# An antibody Fv modelled against the Roadblock/LAMTOR2 domain-containing protein of Streptomyces nanshensis

Target sequence: MNWVMDNLTQEKGVMHAVLLSGDGLKLAHSNTLTCYTDGCRHKSESACPQAGADRLAAKASGINSLARVSEHEFPGAADLKPRKVMVDLDGHTLLVFSGAARSSVVVFLEAEFTSAEVSVATSATIKVINGLREKLSARERTDHPRRS

Starting Fv, with the heavy and light chains each numbered sequentially: VH: DVQLQESGPSLVKPSQTLSLTCSVTGDSITSYSWSWIRKFPGNRLEYMGYVDRGGNTNYNPSLKSRISITRDTSKNQYYLDLNSVTTEDTATYYCANRNGAYWGQGTLVTVSA VL: DIVLTQSPATLSVTPGNSVSLSCRASQSVSFELHWYQQKSHESPRLLIKAADTRMSGIPSRFSGSGSGTDFTLSINSVETEDFGMYFCQQSDTPSLTFGGGTKLEIK

Here is the predicted structure of the unmutated complex.
Amino acid sequence: MNWVMDNLTQEKGVMHAVLLSGDGLKLAHSNTLTCYTDGCRHKSESACPQAGADRLAAKASGINSLARVSEHEFPGAADLKPRKVMVDLDGHTLLVFSGAARSSVVVFLEAEFTSAEVSVATSATIKVINGLREKLSARERTDHPRRS
Amino acid sequence: DVQLQESGPSLVKPSQTLSLTCSVTGDSITSYSWSWIRKFPGNRLEYMGYVDRGGNTNYNPSLKSRISITRDTSKNQYYLDLNSVTTEDTATYYCANRNGAYWGQGTLVTVSA
Amino acid sequence: DIVLTQSPATLSVTPGNSVSLSCRASQSVSFELHWYQQKSHESPRLLIKAADTRMSGIPSRFSGSGSGTDFTLSINSVETEDFGMYFCQQSDTPSLTFGGGTKLEIK
């Protein structure tokens, strides 16, 4: 799964990608995330990218939680679910996309919200989500009805 | 805008190390993951490996014992070292970014005594 | 390793006609299948990424379709500049792999 997140960072402007579970735990991350401490000496070790991914995951989980609560603010909309949250950070864009089993894919870009880079990254992320949906659905069926 | 150029020897003797350089202009080498790909006689392409933006590598298992891909961010270059070459390593070698948007022109390397 | 099998190996076509090139993966690669063109004495050129997304500057006569294990590159109304080699490549699973190629040649 880290490989899949790394594939997203191959799109122009995409700096980081993280996969979250429905309860906000990080399931996978791109190898592009770093420790915030001072150019971490463990750059070649998985621990530094993991720490950076954990921080991004925590922020994105908080954003998702607020988006889910806001659905209660609309009359007759109690069954609505957020599909995408976009945060425009002036020269940077944070995207949080809903996936299967309440999972989420988080993409952080160094690109303007209106740019072609954000549009391309959105399409790429939707394809990743659809591919993950197929894999996760197959795993759920295998785990539940039978175990080989 | 982004341009890649391979450089290195066109002839290498068996058992030696094949060393190639890819020079990148138009963007920083830290903006992408960078690959080496080769084309054998007969039009077969082989993905040799890549180095990602964090400096981590992924190599084709068939080459893993012989291949090294490194980079020098101060020179905006990345490198291929392929050890213990044989005539089967004769190919055109390309540098490219991992997603295939940018390619060098390729360099033919012949391995012969 | 994921094996990509391209068929046919050679495809002869009269300019103006349409063709389809096939790529079959040994296991699912989801949408992570890409198409390249390589003309004589040129570097490979990415045409279609992620099964169906045409790259900027690629003529609309090129289109891709498929997911999972079966993928198709279609060229509507082949032009003389389209002759050359076509390769599929997968990025779903390490190690990255190419198909064996299809040569598109004039009939």

All structures and outcomes described here come from computation, and none reflects a measured affinity.

## The heavy-chain loops and CDR-L3

Step 1 makes two replacements: proline in place of heavy Gly54 in CDR-H2, and valine in place of light Ser91 in CDR-L3. The glycine has no consistent contact with the target, while the serine backbone hydrogen-bonds to target Trp3 and Asn7. The pair is favored by the calculation and becomes the current lead. Heavy Pro54 rests against target Thr32, and light Val91 keeps both backbone bonds. Proline may stiffen its loop while adding contact surface, but the two contributions cannot be separated.

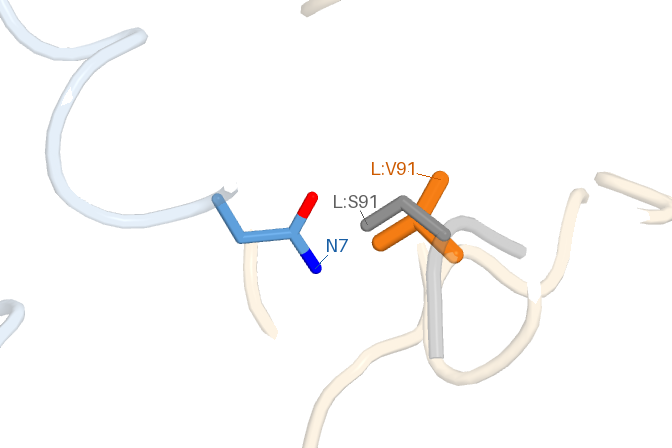
Valine in place of light Ser91 beside target Asn7, with the old side chain gray, the new one orange and target residues blue, as in all close-ups. Dashes in these pictures mark polar contacts in a single prediction; only those that persist from model to model count as bonds in the text.

Step 2 puts lysine in place of heavy Ser33, a CDR-H1 residue that hydrogen-bonds to target Gln10. This is predicted to be strongly deleterious, and the serine stays. No reliable binding arrangement emerges, so there are no new contacts to interpret. A long, positively charged side chain may be hard to accommodate where a small hydroxyl meets the glutamine.

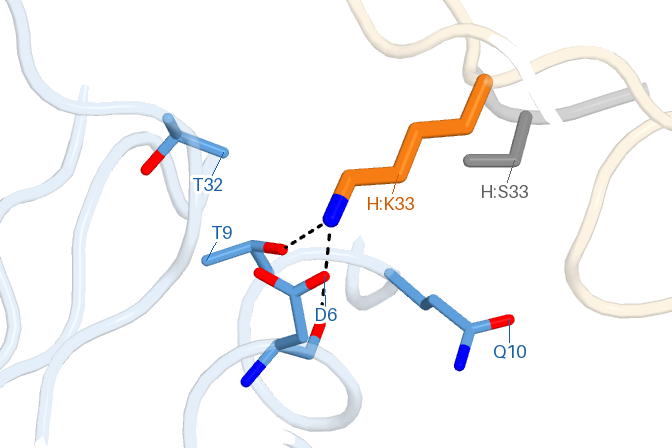
Lysine in place of heavy Ser33, with target Asp6, Thr9, Gln10 and Thr32.

Step 3 tries aspartate in place of the same heavy Ser33, the partner of target Gln10. The replacement is predicted to be neutral and is not carried forward. Aspartate lies against Gln10 and hydrogen-bonds to it through both side chain and backbone. Heavy Tyr32 also reaches Gln10, and heavy Arg53 bonds to the backbone of target Thr9. A short polar group appears to fit, although the added contacts bring no clear gain.

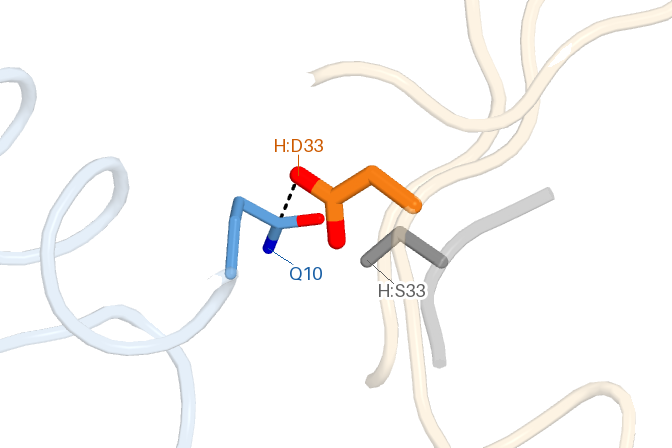
Aspartate in place of heavy Ser33, with target Gln10.

Step 4 combines leucine in place of heavy Ser33 with tyrosine in place of light Pro94. The serine bonds to target Gln10, and the proline, in CDR-L3, lies against target Trp3. The calculation strongly disfavors the combination, and both are dropped. The complex cannot be modelled with confidence. Leucine removes a hydrogen-bonding group and tyrosine adds bulk beside the tryptophan, so either or both could be responsible.

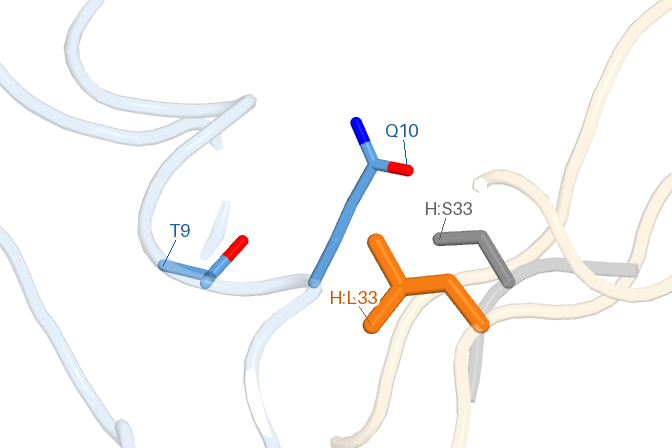
Leucine in place of heavy Ser33, with target Thr9 and Gln10.

Step 5 introduces serine in place of heavy Pro54, which sits against target Thr32. The change is predicted to be damaging, so the current lead keeps proline. Serine contacts target Tyr36 instead. The likely cost is the loss of the proline ring, which offers a compact nonpolar surface and restricts the backbone of CDR-H2.

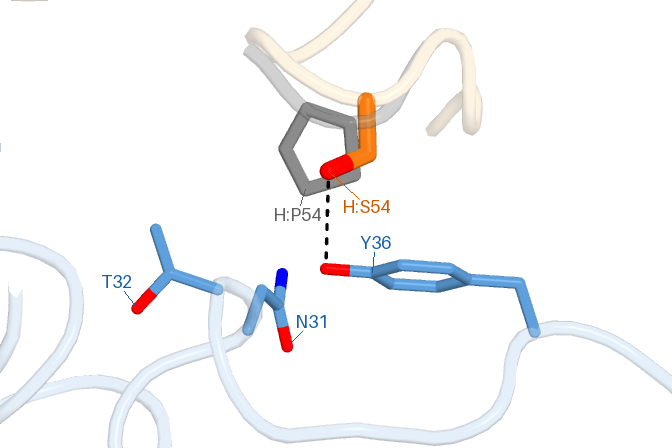
Serine in place of heavy Pro54, with target Asn31, Thr32 and Tyr36.

## The light-chain contact surface

Step 6 places proline in CDR-L1 in place of light Phe31, which in the current lead contacts target Asn130. It is disfavored by the calculation and set aside. Proline touches target Lys127, and new hydrogen bonds link light Ser30 to target Glu134, light Glu32 to target Asn7, and heavy Arg53 to the backbone of target Thr9. However, light Ala50 loses both its backbone bond and its packing with Lys127. The broad phenyl ring probably covers this helical surface better and helps position the neighboring loop.

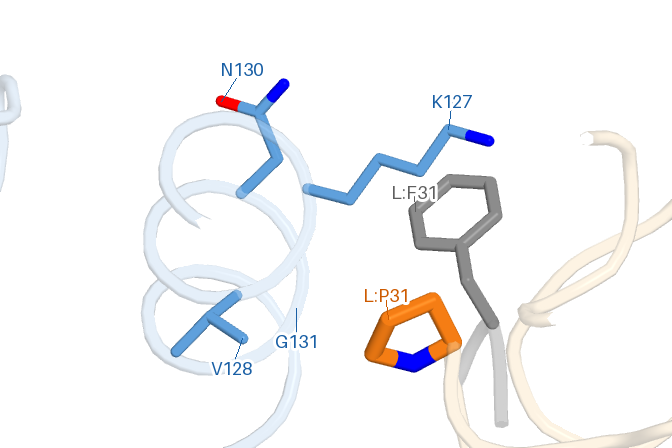
Proline in place of light Phe31, with target Lys127, Val128, Asn130 and Gly131.

Step 7 puts tyrosine in place of light Asp92 in CDR-L3. The aspartate forms a salt bridge with target Lys135 and a backbone hydrogen bond to target Trp3. The replacement is predicted to be beneficial and joins the current lead. Tyrosine preserves the backbone bond and lies against Lys135, while light Phe31 loses its contact with target Asn130. An exposed salt bridge often contributes little because water competes for both charges, and an aromatic face may serve this position better.

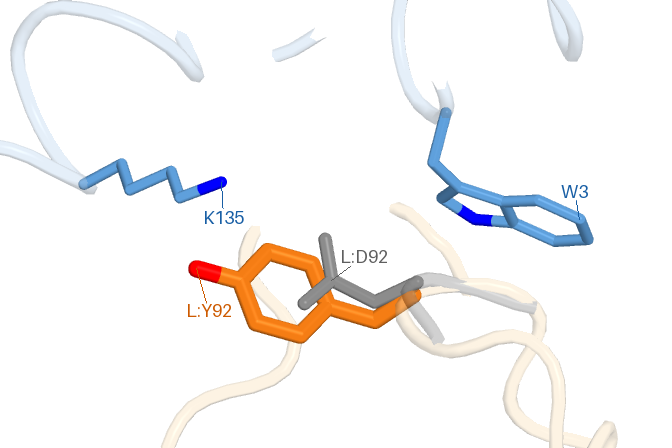
Tyrosine in place of light Asp92, with target Trp3 and Lys135.

## Around the target helix bearing Trp3 and Gln10

Step 8 tests lysine in place of heavy Tyr50, a CDR-H2 residue set against target Trp3. The effect is predicted to be severely damaging, and tyrosine is retained. Lysine still touches Trp3 and forms a salt bridge with target Asp6, but the Fv shifts on the target. Heavy Pro54 gains contact with target Thr32, and heavy Asn56 bonds to the backbone of target Asn31. Meanwhile, heavy Asp52 comes close to the like-charged Asp6, and light Tyr92 loses its backbone bond to Trp3. The aromatic ring seems to hold an alignment that a flexible side chain cannot.

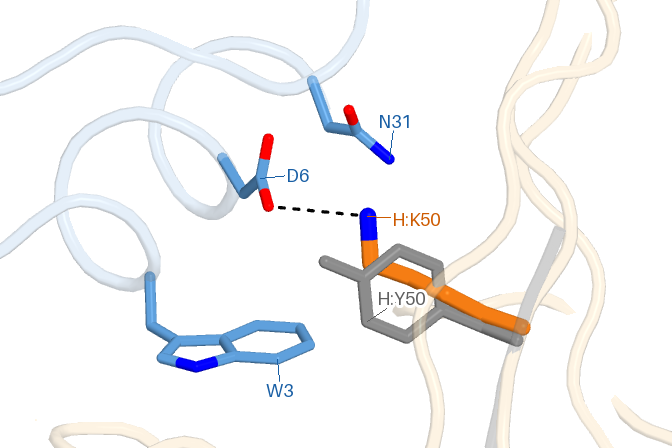
Lysine in place of heavy Tyr50, with target Trp3, Asp6 and Asn31 and the old binder laid onto the new pose.

Step 9 uses arginine in place of heavy Ser33, which now only grazes target Gln10. The calculation disfavors it by a wide margin, leaving the current lead unchanged. As with lysine, no dependable model of the complex results. Together, the two suggest that this site cannot take a long cationic side chain, though they do not distinguish size from charge.

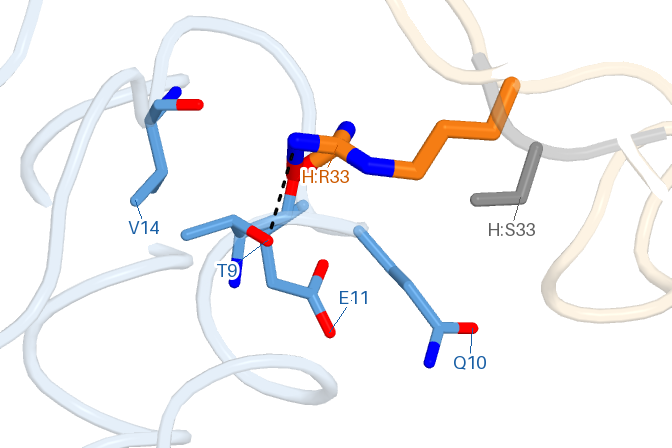
Arginine in place of heavy Ser33, with target Thr9, Gln10, Glu11 and Val14.

Step 10 substitutes leucine in place of light Tyr92, which contacts target Lys135 and bonds through its backbone to target Trp3. This is predicted to be highly deleterious and is discarded. Leucine makes only marginal contact with target Trp3 and Val4, and neither earlier interaction remains. Hydrophobicity alone is apparently insufficient. Aspartate and tyrosine both support the backbone bond, so leucine may seat the loop differently.

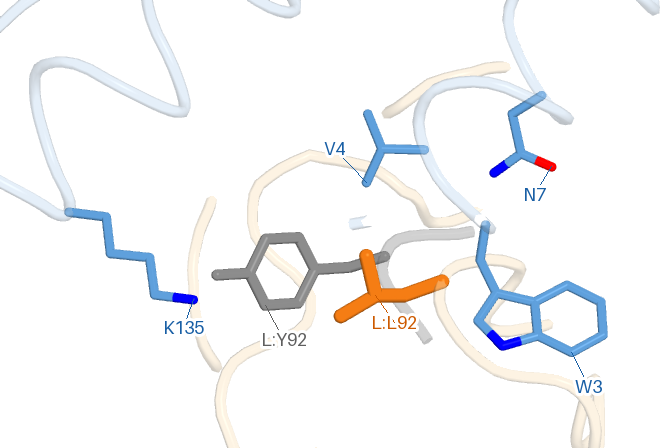
Leucine in place of light Tyr92, with target Trp3, Val4, Asn7 and Lys135.

Step 11 sets serine in place of heavy Arg98 in CDR-H3. The arginine lies against target Trp3 and Gln10, forms a salt bridge with target Asp6 and hydrogen-bonds to target Asn7. A large deleterious effect is predicted, so arginine stays. The model no longer settles on a credible arrangement. Arginine spans two turns of the target helix with its long stem and polar tip, and serine is presumably too short to do the same.

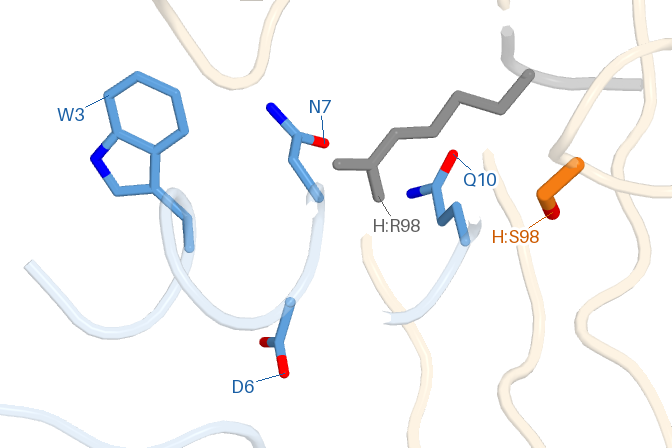
Serine in place of heavy Arg98, with target Trp3, Asp6, Asn7 and Gln10.

Step 12 brings isoleucine in place of heavy Tyr50, the aromatic neighbor of target Trp3. It is predicted to be damaging and is not adopted. Isoleucine maintains contact with Trp3. Heavy Arg98 gains a bond to the Trp3 backbone and packing against target Asp6, and light Ser30 meets target Gly131. Yet light Tyr92 loses its backbone bond to Trp3, just as it does with lysine at heavy position 50. The flat ring may therefore help present the tryptophan to the light chain.

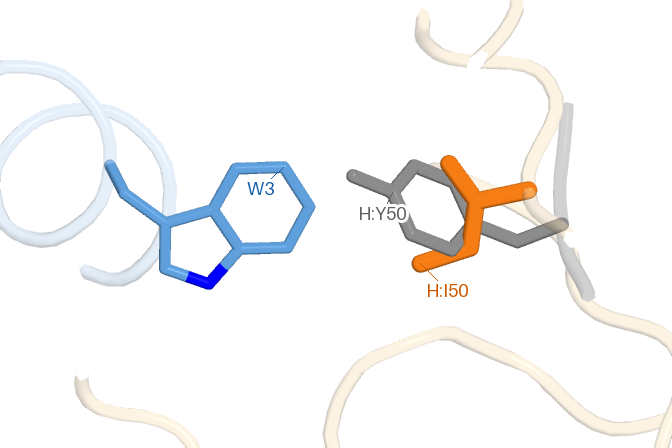
Isoleucine in place of heavy Tyr50, with target Trp3.

Step 13 returns to aspartate in place of heavy Ser33, whose contact with target Gln10 is faint in the current lead. Here the replacement is predicted to be advantageous, and it is carried forward. Aspartate again packs against Gln10 and bonds to it through side chain and backbone. Heavy Tyr32 joins the contact, although heavy Arg98 loses its salt bridge with target Asp6. The only sequence difference from the neutral step 3 is light Tyr92. Aspartate may matter more in this background because serine has largely let go of Gln10.

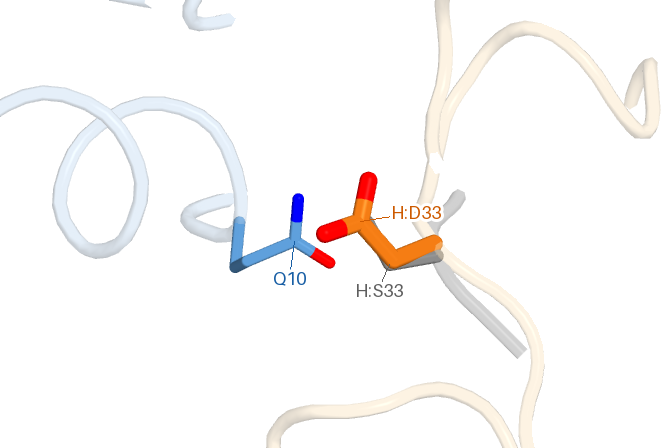
Aspartate in place of heavy Ser33, with target Gln10.

## Loops flanking the helix contact

Step 14 puts glycine in place of light Ser30, a CDR-L1 residue with no persistent target contact in the current lead. The calculation disfavors the change, and serine remains. Glycine makes no steady contact either, so the contacts do not explain the result. Greater flexibility next to light Phe31 is one possibility.

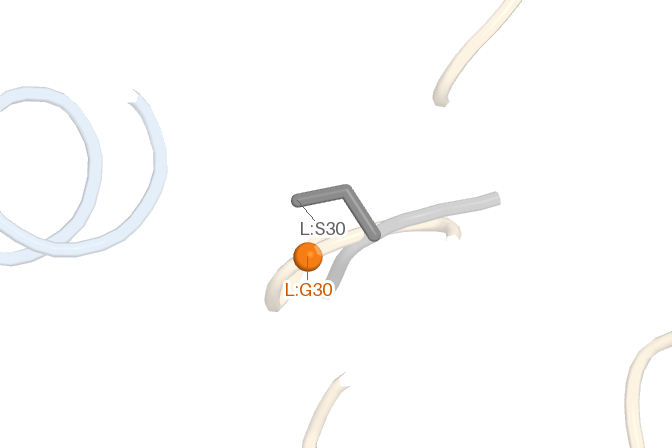
Glycine in place of light Ser30, with no target residue close enough to be drawn.

Step 15 tries histidine in place of heavy Pro54, which now rests on target Asn31 and Tyr36. It is predicted to be deleterious, and proline is kept. Histidine retains both contacts and adds a bond to the Asn31 backbone. Heavy Arg53 gains a bond to target Thr9 but loses one to the backbone of target Val14, while heavy Arg98 bonds to the backbone of target Asp6. Since serine is also disfavored here, the loop shape imposed by proline probably matters more than added polar contacts.

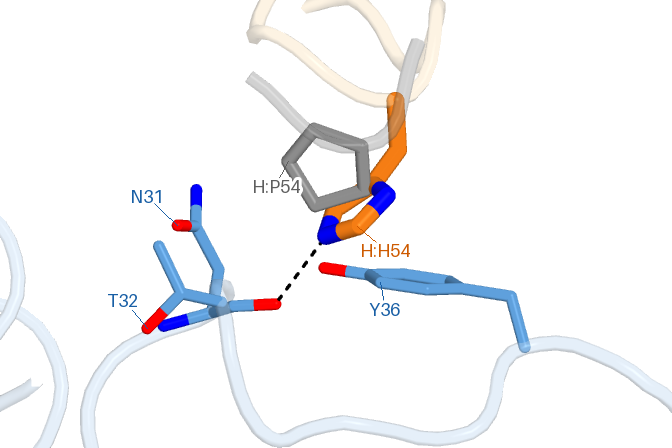
Histidine in place of heavy Pro54, with target Asn31, Thr32 and Tyr36.

Step 16 introduces leucine in place of heavy Asp33, which packs against and hydrogen-bonds to target Gln10. The replacement is strongly disfavored by the calculation and is dropped. Leucine touches Gln10 without bonding to it. Heavy Tyr32 loses Gln10, heavy Asp52 loses its bond to target Asn31, and heavy Arg53 leaves target Thr32. New contacts, including a salt bridge from heavy Asp27 to target Lys12, do not compensate. Leucine resembles aspartate in shape, so the site likely needs polarity as well as compactness.

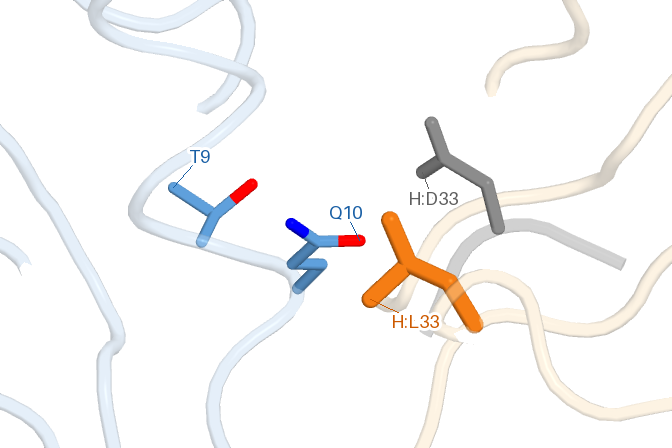
Leucine in place of heavy Asp33, with target Thr9 and Gln10.

Step 17 revisits leucine in place of light Tyr92, whose only steady contact is now its backbone bond to target Trp3. This is predicted to be damaging, though less severely than in step 10, and tyrosine stays. Leucine merely brushes Trp3, and the bond disappears again. Tyrosine is thus preferred even without steady packing on target Lys135, which suggests a role in positioning CDR-L3.

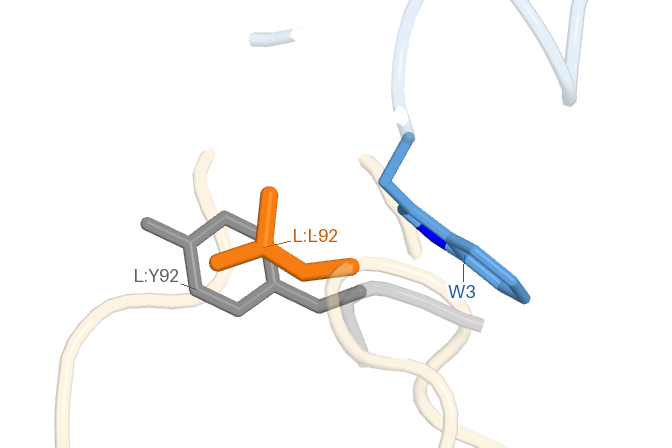
Leucine in place of light Tyr92, with target Trp3.

## The assembled interface

The best design overall is the lead from step 13, carrying heavy Asp33 and Pro54 with light Val91 and Tyr92. The calculation strongly favors it over the starting Fv and models its interface with confidence.

Its sequence is: VH: DVQLQESGPSLVKPSQTLSLTCSVTGDSITSYDWSWIRKFPGNRLEYMGYVDRPGNTNYNPSLKSRISITRDTSKNQYYLDLNSVTTEDTATYYCANRNGAYWGQGTLVTVSA VL: DIVLTQSPATLSVTPGNSVSLSCRASQSVSFELHWYQQKSHESPRLLIKAADTRMSGIPSRFSGSGSGTDFTLSINSVETEDFGMYFCQQVYTPSLTFGGGTKLEIK

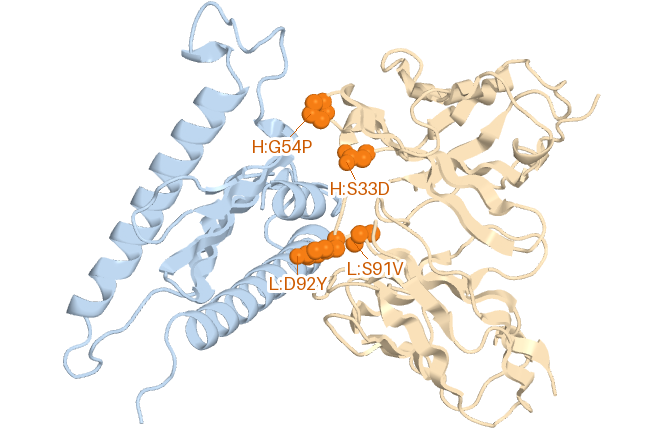
The whole final complex, with the target pale blue, the binder pale orange and the side chains that differ from the start as orange spheres.

The predictions favor a binder centered on target Trp3, Asn7 and Gln10. Around Trp3, they favor aromatic tyrosines at heavy 50 and light 92, with backbone hydrogen bonds from light positions 91 and 92. Light Val91 and Pro94 occupy this region too, but neither is tested alone. Heavy position 98 needs the reach of arginine to engage all three target residues. Beside Gln10, heavy position 33 calls for a short hydrogen-bonding side chain, with aspartate preferred once light Tyr92 is present.

At the edges, the calculation prefers proline at heavy 54, against target Asn31 and Tyr36, and phenylalanine at light 31, against target Lys127, Val128 and Gly131. Salt bridges from light Lys49 to target Glu11 and from light Asp52 to target Lys127 are present in both the starting and final models, but are untested.

The predictions argue against long cationic or nonpolar side chains at heavy 33, lysine or isoleucine at heavy 50, serine or histidine at heavy 54, and shortening heavy Arg98. On the light chain, they disfavor glycine at 30, proline at 31 and leucine at 92. New peripheral hydrogen bonds or salt bridges are not expected to make up for disturbing the contacts with target Trp3 and Gln10.